User: Which surface of the target does this minibinder cover? The target is the probable 3-mercaptopyruvate sulfurtransferase Tum1 of Schizosaccharomyces pombe, and the binder has 81 residues.

Target sequence: MFSVGKKISFILPIKGVLQKLKDNAQKTVLLDATWYLPTDTKNGKKEYLESRLPGAQYFDIDEAKDHKNPLPHMLPPADEFASYVGKLGIDRNTNVIIYDRKGFFSSPRVFWTFKVFGHEHVFLFPNAFNAWKTEGLELETGEPRTPKPVVYEGAKLNKDLVASFDDIVKVIESPDAAGVHIVDARAHERFLGNVPESRPGLASGHIPTSINIPFTETTAAGITAPKPEEDLEKVFSSHGLTDKSVPIITSCGSGVTASVLFAALKECGFKDVRVYDESWSGYGKRANEDSSLLATGP

Starting binder: DLTEVEKYILLAYWLFTLAREVLEEGKYDEALELVNLALKYAHRAHELSKKYGHTDLAEEAKRMIEEIEKLRQEIEDAMQS

Modelled complex:
Amino acid sequence: MFSVGKKISFILPIKGVLQKLKDNAQKTVLLDATWYLPTDTKNGKKEYLESRLPGAQYFDIDEAKDHKNPLPHMLPPADEFASYVGKLGIDRNTNVIIYDRKGFFSSPRVFWTFKVFGHEHVFLFPNAFNAWKTEGLELETGEPRTPKPVVYEGAKLNKDLVASFDDIVKVIESPDAAGVHIVDARAHERFLGNVPESRPGLASGHIPTSINIPFTETTAAGITAPKPEEDLEKVFSSHGLTDKSVPIITSCGSGVTASVLFAALKECGFKDVRVYDESWSGYGKRANEDSSLLATGP
Amino acid sequence: DLTEVEKYILLAYWLFTLAREVLEEGKYDEALELVNLALKYAHRAHELSKKYGHTDLAEEAKRMIEEIEKLRQEIEDAMQS
């Protein structure tokens, strides 16, 4: 836990990670959540099998999903989440520390997933590989350890962290009365509708009333780490997000980078933040068929 | 900002604890690899703490080495079954 005079942060520097491991190593699991866009030549699972932070397990966001839903990366049912993480040696009392090789890209999606199912002892470790190597610490190579499976009790979806399409519709039908900000993490040209979506059948544009904060505005050194809290507050306030009590729904293409915004907003003390899990993959199809759901431009 | 000595001590603790877990799972070769790495870091911490005059850290590293060596012996004993 970080000290008196600051709110408790779930984003840990290497010193905090090492302290948690010292204090409770048998109840702490490191998760490699590395994921790349389908167009990328890299593969997160393959990289994990070659090297990893010592003892890390791999969390595959393309495996830990709702396999009955054609949309990408949808949250799994609670019992399937429990079974998946239990096979990684994670129970309800386990401290989970999540990193990805890009720094601060896919690990927030996994962080949000744990929070959604009620796991409170979950943390992010940005810039993990660089920090580890800079400290002169060795990586683990060779065959990864297979953990002893455990039973995960009490996974239950927390609806306060997830937004549905119906939630979006309510906001756009009565934006002033709803009092909710919809924040789009996608690149600006996709938000404007100036470029086609890579998937067929998706409209180009954005959710009416939404504001665009491309997730890279919240990161430093590319996507290596989140910006410091003071700089994050400036990013959000420059987009009109100053009242920490106002509900926010984040969206993106498929829910991965919306979770980056989720983590950044929570770090800044925003109290009511939800991720729209379908994001544009679901919404854009509907908007292609119903122009009242679509906005373009600034 | 951890001193060089303190970071080796912390890493040695973590590897020692992980080696114990792996031993309980019956994965003796993996446990031996981890415990030998833990020893490497504990010895490095002891060496540096003595070089820099950090008496308290030197004593801590020495106690760690003793505990890690006891675990290594336990692993080696289990491997002789």
């Amino acid at each position: 836990m970080f000290s008196v005079g600051k709110k408790i942060s779930f984003i840990l520097p290497i010193k905090g990670v090492l302290q948690k491991l010292k204090d409770n190593a048998q109840k702490t699991v490191l998760l490699d959540a590395t994921w790349y866009l389908p167009t990328d030549t890299k593969n997160g699972k393959k990289e994990y099998l070659e090297s990893r932070l010592p003892g890390a397990q791999y969390f595959d966001i393309d495996e830990a999903k709702d396999h009955k839903n054609p949309l990408p990366h949808m949250l799994p049912p609670a019992d399937e989440f429990a079974s998946y993480v239990g096979k990684l040696g994670i129970d309800r009392n386990t401290n989970v520390i999540i990193y990805d090789r890009k720094g601060f890209f896919s690990s927030p999606r996994v962080f949000w997933t744990f929070k959604v199912f009620g796991h409170e002892h979950v943390f992010l470790f940005p810039n993990a590989f660089n920090a580890w190597k800079t400290e002169g610490l060795e990586l683990e190579t060779g065959e990864p350890r297979t953990p002893k499976p455990v039973v995960y009790e009490g996974a239950k979806l927390n609806k306060d962290l997830v937004a549905s399409f119906d939630d979006i519709v309510k906001v756009i039908e009565s934006p002033d009365a709803a009092g909710v900000h919809i924040v789009d993490a996608r690149a600006h040209e996709r938000f404007l509708g100036n470029v086609p979506e890579s998937r067929p059948g998706l409209a180009s544009g954005h959710i009416p009333t939404s504001i665009n904060i491309p997730f890279t505005e919240t990161t430093a050194a590319g996507i290596t780490a989140p910006k410091p809290e003071e700089d994050l507050e400036k990013v959000f306030s420059s987009h009109g997000l100053t009242d920490k009590s106002v509900p926010i729904i984040t969206s993106c293409g498929s829910g991965v980078t919306a979770s980056v915004l989720f983590a950044a907003l929570k770090e800044c003390g925003f109290k009511d933040v939800r991720v729209y899990d379908e994001s544009w993959s679901g919404y854009g199809k509907r908007a292609n068929e119903d122009s009242s759901l679509l906005a373009t431009g600034p | 900002d951890l001193t060089e000595v303190e970071k080796y001590i912390l890493l040695a603790y973590w590897l020692f604890t992980l080696a114990r877990e792996v031993l309980e799972e019956g994965k003796y070769d993996e446990a031996l690899e981890l415990v030998n790495l833990a020893l490497k870091y504990a010895h490095r911490a002891h060496e540096l703490s003595k070089k820099y005059g950090h008496t308290d850290l030197a004593e801590e590293a020495k106690r760690m080495i003793e505990e890690i060596e006891k675990l290594r012996q336990e692993i080696e004993d289990a491997m002789q079954s």

Advisor: The site spans helical segments, a little strand and several loops in the target's N-terminal half, mixing nonpolar and charged side chains. All structures and binding effects discussed here are predicted by computation, and none is measured. The starting binder has no reliable placement on the target.

User: What does V22Y/E30R do to the binder?

Advisor: V22 is in helix 1 and E30 in helix 2, and neither has assignable contacts. The calculation rates the mutant as poorly as the start, so it is dropped. Its placement is also unreliable, leaving no contacts to interpret.

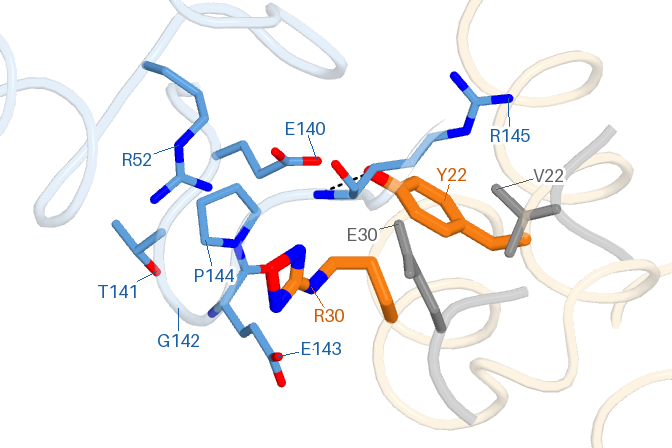
V22Y/E30R near target R52 and E140 through R145, with old side chains gray, new ones orange and target residues blue. Throughout, dashed lines are the polar contacts of just the one model drawn; the description keeps to bonds found in a majority of the models.

User: And W14Y?

Advisor: W14, in helix 1, likewise has no defined partner. Predicted binding stays just as poor, and the starting design remains the current lead. The smaller aromatic ring does not settle the binder into a dependable position.

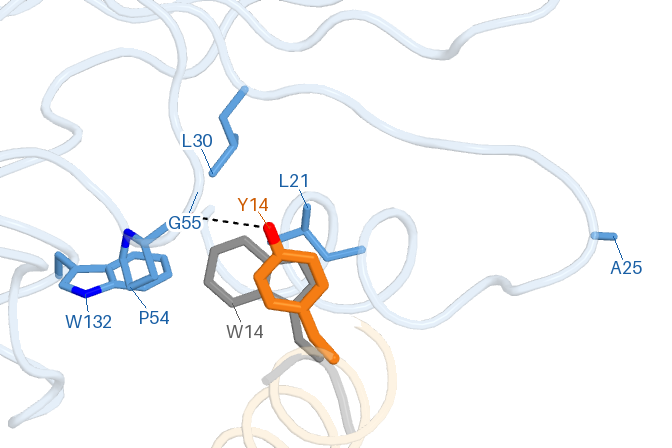
W14Y with target L21, A25, L30, P54, G55 and W132.

User: What about L10I?

Advisor: L10 is another helix 1 residue without an established contact. This mutation is predicted to strengthen binding greatly, and the mutant becomes the current lead. The binder now has a defined position, with I10 against target L21 and K22. Isoleucine branches closer to the backbone than leucine and may fit this nonpolar spot better, though those contacts hardly explain so large an effect.

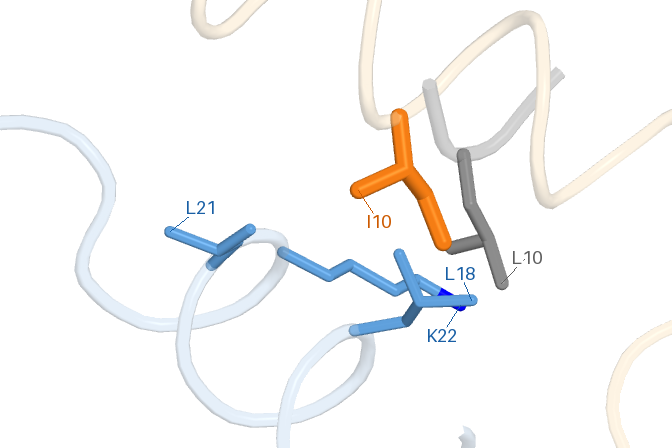
L10I with target L18, L21 and K22.

User: How does K7L/W14L/E25Y fare?

Advisor: All lie in helix 1. In the current lead, K7 forms a salt bridge with target E135 and a hydrogen bond to its backbone. W14 nestles among target L21, A25, L30 and P54, and E25 pairs with target K148. The calculation finds little difference, and the lead stays. However, the mutant docks differently: L7 and L14 have no lasting contacts, and Y25 grazes target E217. The tie therefore does not show that the old side chains are dispensable at the original site.

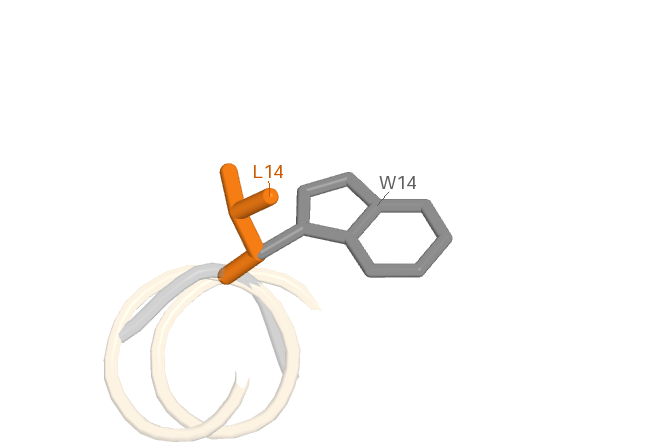
W14L, with the old binder overlaid on the new placement and no target residue near enough to draw.

User: What happens with L11M/T17E/V22Y/E30R/E33Q?

Advisor: In helix 1, L11 rests against target L18, W132 and L137, T17 has no consistent partner, and V22 touches target R145. In helix 2, E30 contacts target R145 and hydrogen-bonds to target T146 but lies near the like-charged target E143, while E33 skims target T141 and G142. The combination is favored by the calculation and becomes the current lead.

M11 keeps the same partners. Y22 hydrogen-bonds to target E140 and the backbone of target E143 and R145, and R30 lies against target G142. E17 and Q33 make little or no contact. The new hydrogen bonds and reduced negative charge beside an acidic loop plausibly help, but no mutation can be credited alone. V22Y/E30R does nothing detectable for the starting binder, so any benefit may depend on the other changes.

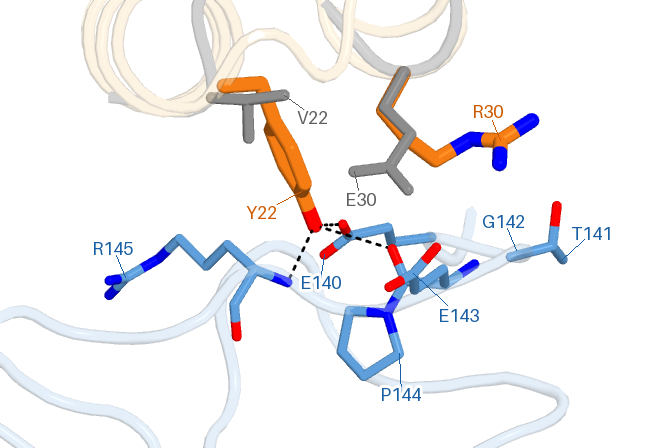
V22Y/E30R with target E140 through R145, the old binder overlaid on the new placement.

User: What about K7R?

Advisor: K7 touches target L18 and holds target E135 through both a salt bridge and a backbone hydrogen bond. Arginine is computed to be probably unfavorable, so lysine stays. R7 preserves the packing and salt bridge but loses the hydrogen bond, suggesting that the shape of the charged group matters here.

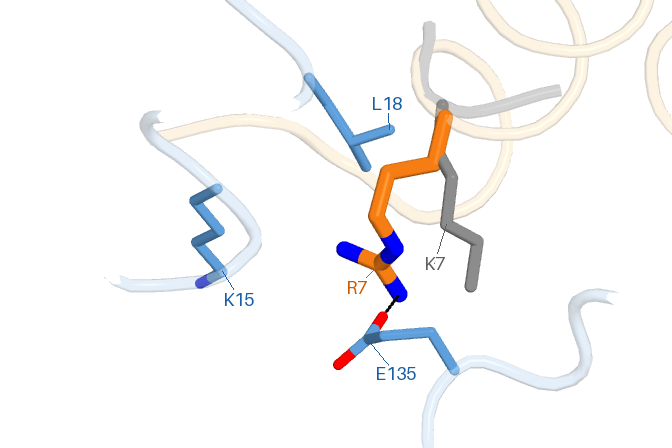
K7R with target K15, L18 and E135.

User: And E6Y, next to it?

Advisor: E6 only brushes target K22. Tyrosine is predicted to weaken binding greatly and is not kept. Y6 finds no stable partner, and farther along the helix, Y22 loses its hydrogen bond to the backbone of target E143. Glutamate may provide a longer-range attraction to the target lysine that a neutral ring cannot.

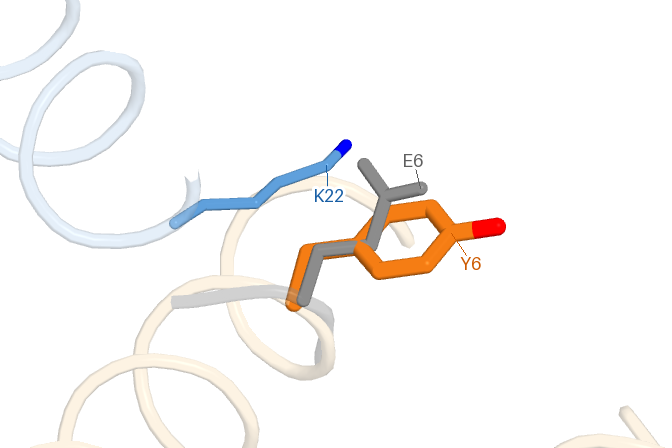
E6Y with target K22.

User: What does E6W do?

Advisor: It replaces the same glutamate at the edge of target K22. The calculation strongly disfavors it, leaving the lead unchanged. W6 does pack against that lysine, so added contact is not enough. Both aromatic mutants may suffer from losing the negative charge or from added bulk, and these results cannot separate the two.

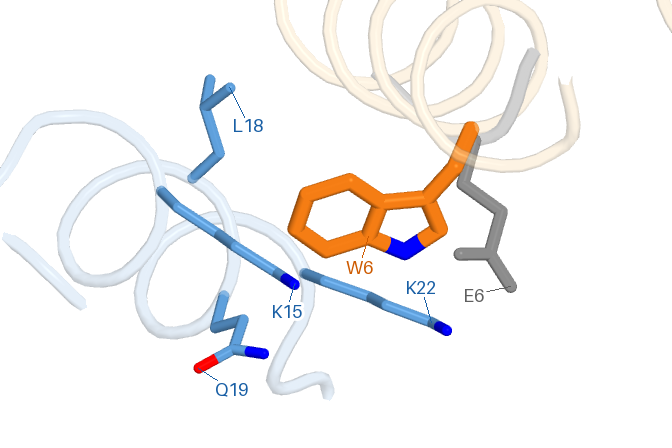
E6W with target K15, L18, Q19 and K22.

User: How about E21Q/K27H?

Advisor: E21, in helix 1, forms a salt bridge with target R145. K27, in the following loop, pairs with target E143 and hydrogen-bonds to the backbone of target P144. The double mutation is computed to be highly favorable and is carried into the current lead.

Q21 only grazes target R145, while H27 lies against target R145 and T146 and hydrogen-bonds to the latter's backbone. Binder E25 now pairs with target R145, and W14 gains packing against target L30 and P54 while losing a hydrogen bond to the P54 backbone. A better overall fit may outweigh the lost salt bridges, although neither mutation is isolated.

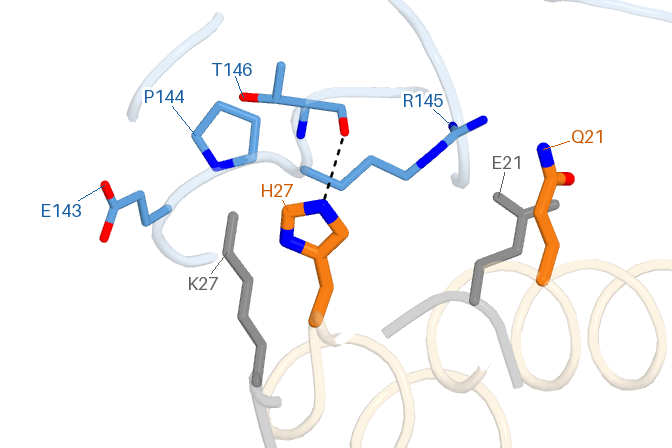
E21Q/K27H with target E143, P144, R145 and T146.

User: What is the result for Q21E/H27K/L37F?

Advisor: This reverts Q21 and H27, both beside target R145, and enlarges L37, which touches target E138 from helix 2. Binding is predicted to weaken sharply, and the mutant is dropped. It has no trustworthy placement. Since the earlier lead with E21 and K27 does have one, phenylalanine may be too bulky here, but no contacts are available to confirm that.

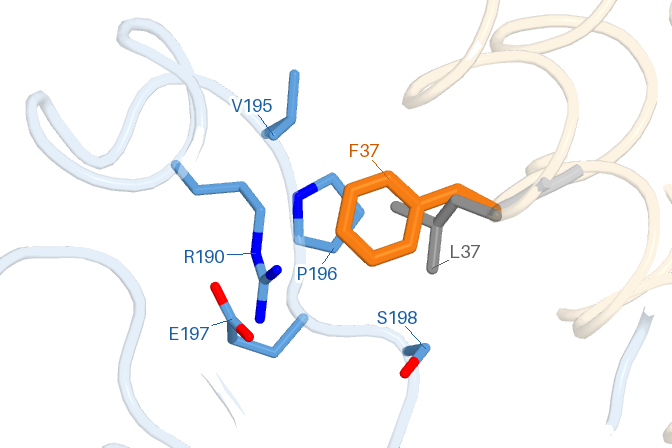
L37F with target R190 and V195 through S198, the old binder overlaid on the new placement.

User: And Y13E/Q21E/H27K?

Advisor: Y13, in helix 1, has no persistent target contact, while Q21 skims target R145 and H27 holds target R145 and T146. This mutant is heavily disfavored by the calculation, so the lead stands. E13 brushes target N24, E21 regains its salt bridge, and K27 only skims the target loop. W14 loses its packing with target L30 and P54, and Y22 with target E140. That looser fit may explain the decline, which cannot be assigned to Y13E alone.

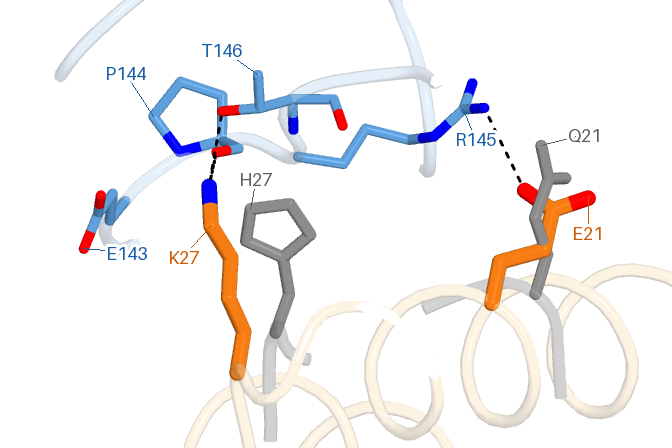
Q21E/H27K with target E143, P144, R145 and T146.

User: What about Y13L/Q21E/H27K?

Advisor: The same residues change: the unpartnered Y13, and Q21 and H27 beside target R145. Predicted binding is about unchanged, and the current lead is retained. L13 grazes target N24, E21 pairs with target R145, and K27 recovers its links to target E143 and the P144 backbone.

Only position 13 differs from the previous mutant, so the calculation prefers leucine to glutamate there in this background. Leucine may offset the reversions by supporting the binder's own helix packing, as its faint target contact explains little.

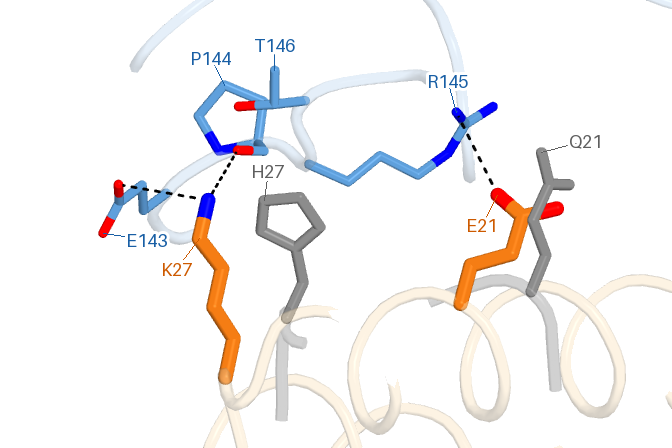
Q21E/H27K beside the target loop from E143 to T146.

User: How does M11Y/Q21E/H27K compare?

Advisor: M11 sits among target L18, W132 and L137, and Q21 and H27 adjoin target R145. The mutant is computed to be very unfavorable and is discarded. Y11 keeps target W132 and L137 but leaves target L18, reaching target P54 and hydrogen-bonding to the target E138 backbone. E21 and K27 regain their salt bridges. A rigid, polar-tipped ring may suit this nonpolar patch less than flexible methionine, but the reversions could also account for the loss.

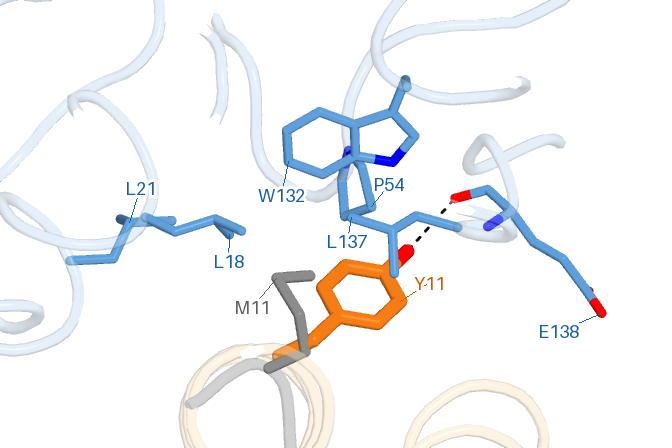
M11Y with target L18, L21, P54, W132, L137 and E138.

User: And Q21E/H27K/Y41F?

Advisor: Alongside the same pair by target R145, this changes Y41 in helix 2, which leans on target L137 and hydrogen-bonds to the backbone of target E138. The mutations are predicted to weaken binding and are not kept. The binder docks differently, with no lasting contact from any of the new residues. Losing the tyrosine hydroxyl may remove an anchor, though its effect is mixed with that of the reversions.

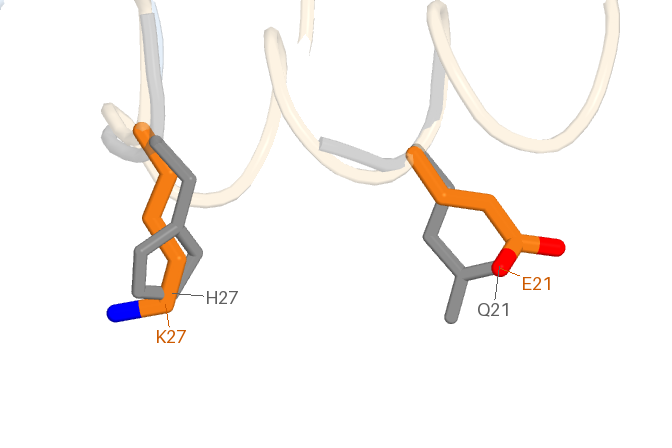
Q21E/H27K, with the old binder overlaid on the new placement and no target residue within drawing range.

User: Which design comes out best overall?

Advisor: The one carrying L10I/L11M/T17E/E21Q/V22Y/K27H/E30R/E33Q. It is predicted to bind far better than the start, with a confidently modelled interface.

Final binder: DLTEVEKYIIMAYWLFELARQYLEEGHYDRALQLVNLALKYAHRAHELSKKYGHTDLAEEAKRMIEEIEKLRQEIEDAMQS

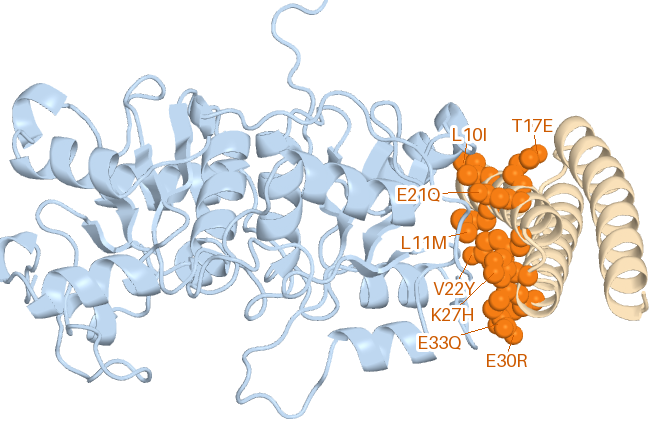
The whole final complex, with the target pale blue, the binder pale orange and side chains that differ from the start as orange spheres.

User: What does this target want from a binder?

Advisor: The predictions favor a nonpolar face on helix 1: isoleucine at 10 against target K22, methionine at 11 against target L18, W132 and L137, and tryptophan at 14 among target L21, A25, L30, P54 and W132. Binder L15 and L18 also cover target P54. At the rim, they favor glutamate at 6 and probably lysine at 7, paired with target E135.

Along the target loop from L137 to K148, the favored design combines packing with hydrogen bonds, often to the backbone, from binder Y22, H27, R30, Q33 and Y41. Binder E25 and K40 add salt bridges to target R145 and E138, respectively. Most of these roles rest on modelled contacts or grouped mutations. Binder Q21 and H27 are favored together, although E21 and K27 do about as well when position 13 is leucine.

The predictions argue against large aromatics at binder position 6. Glutamate at 13, tyrosine at 11 and phenylalanine at 37 or 41 also warrant caution, though each appears only alongside Q21E/H27K.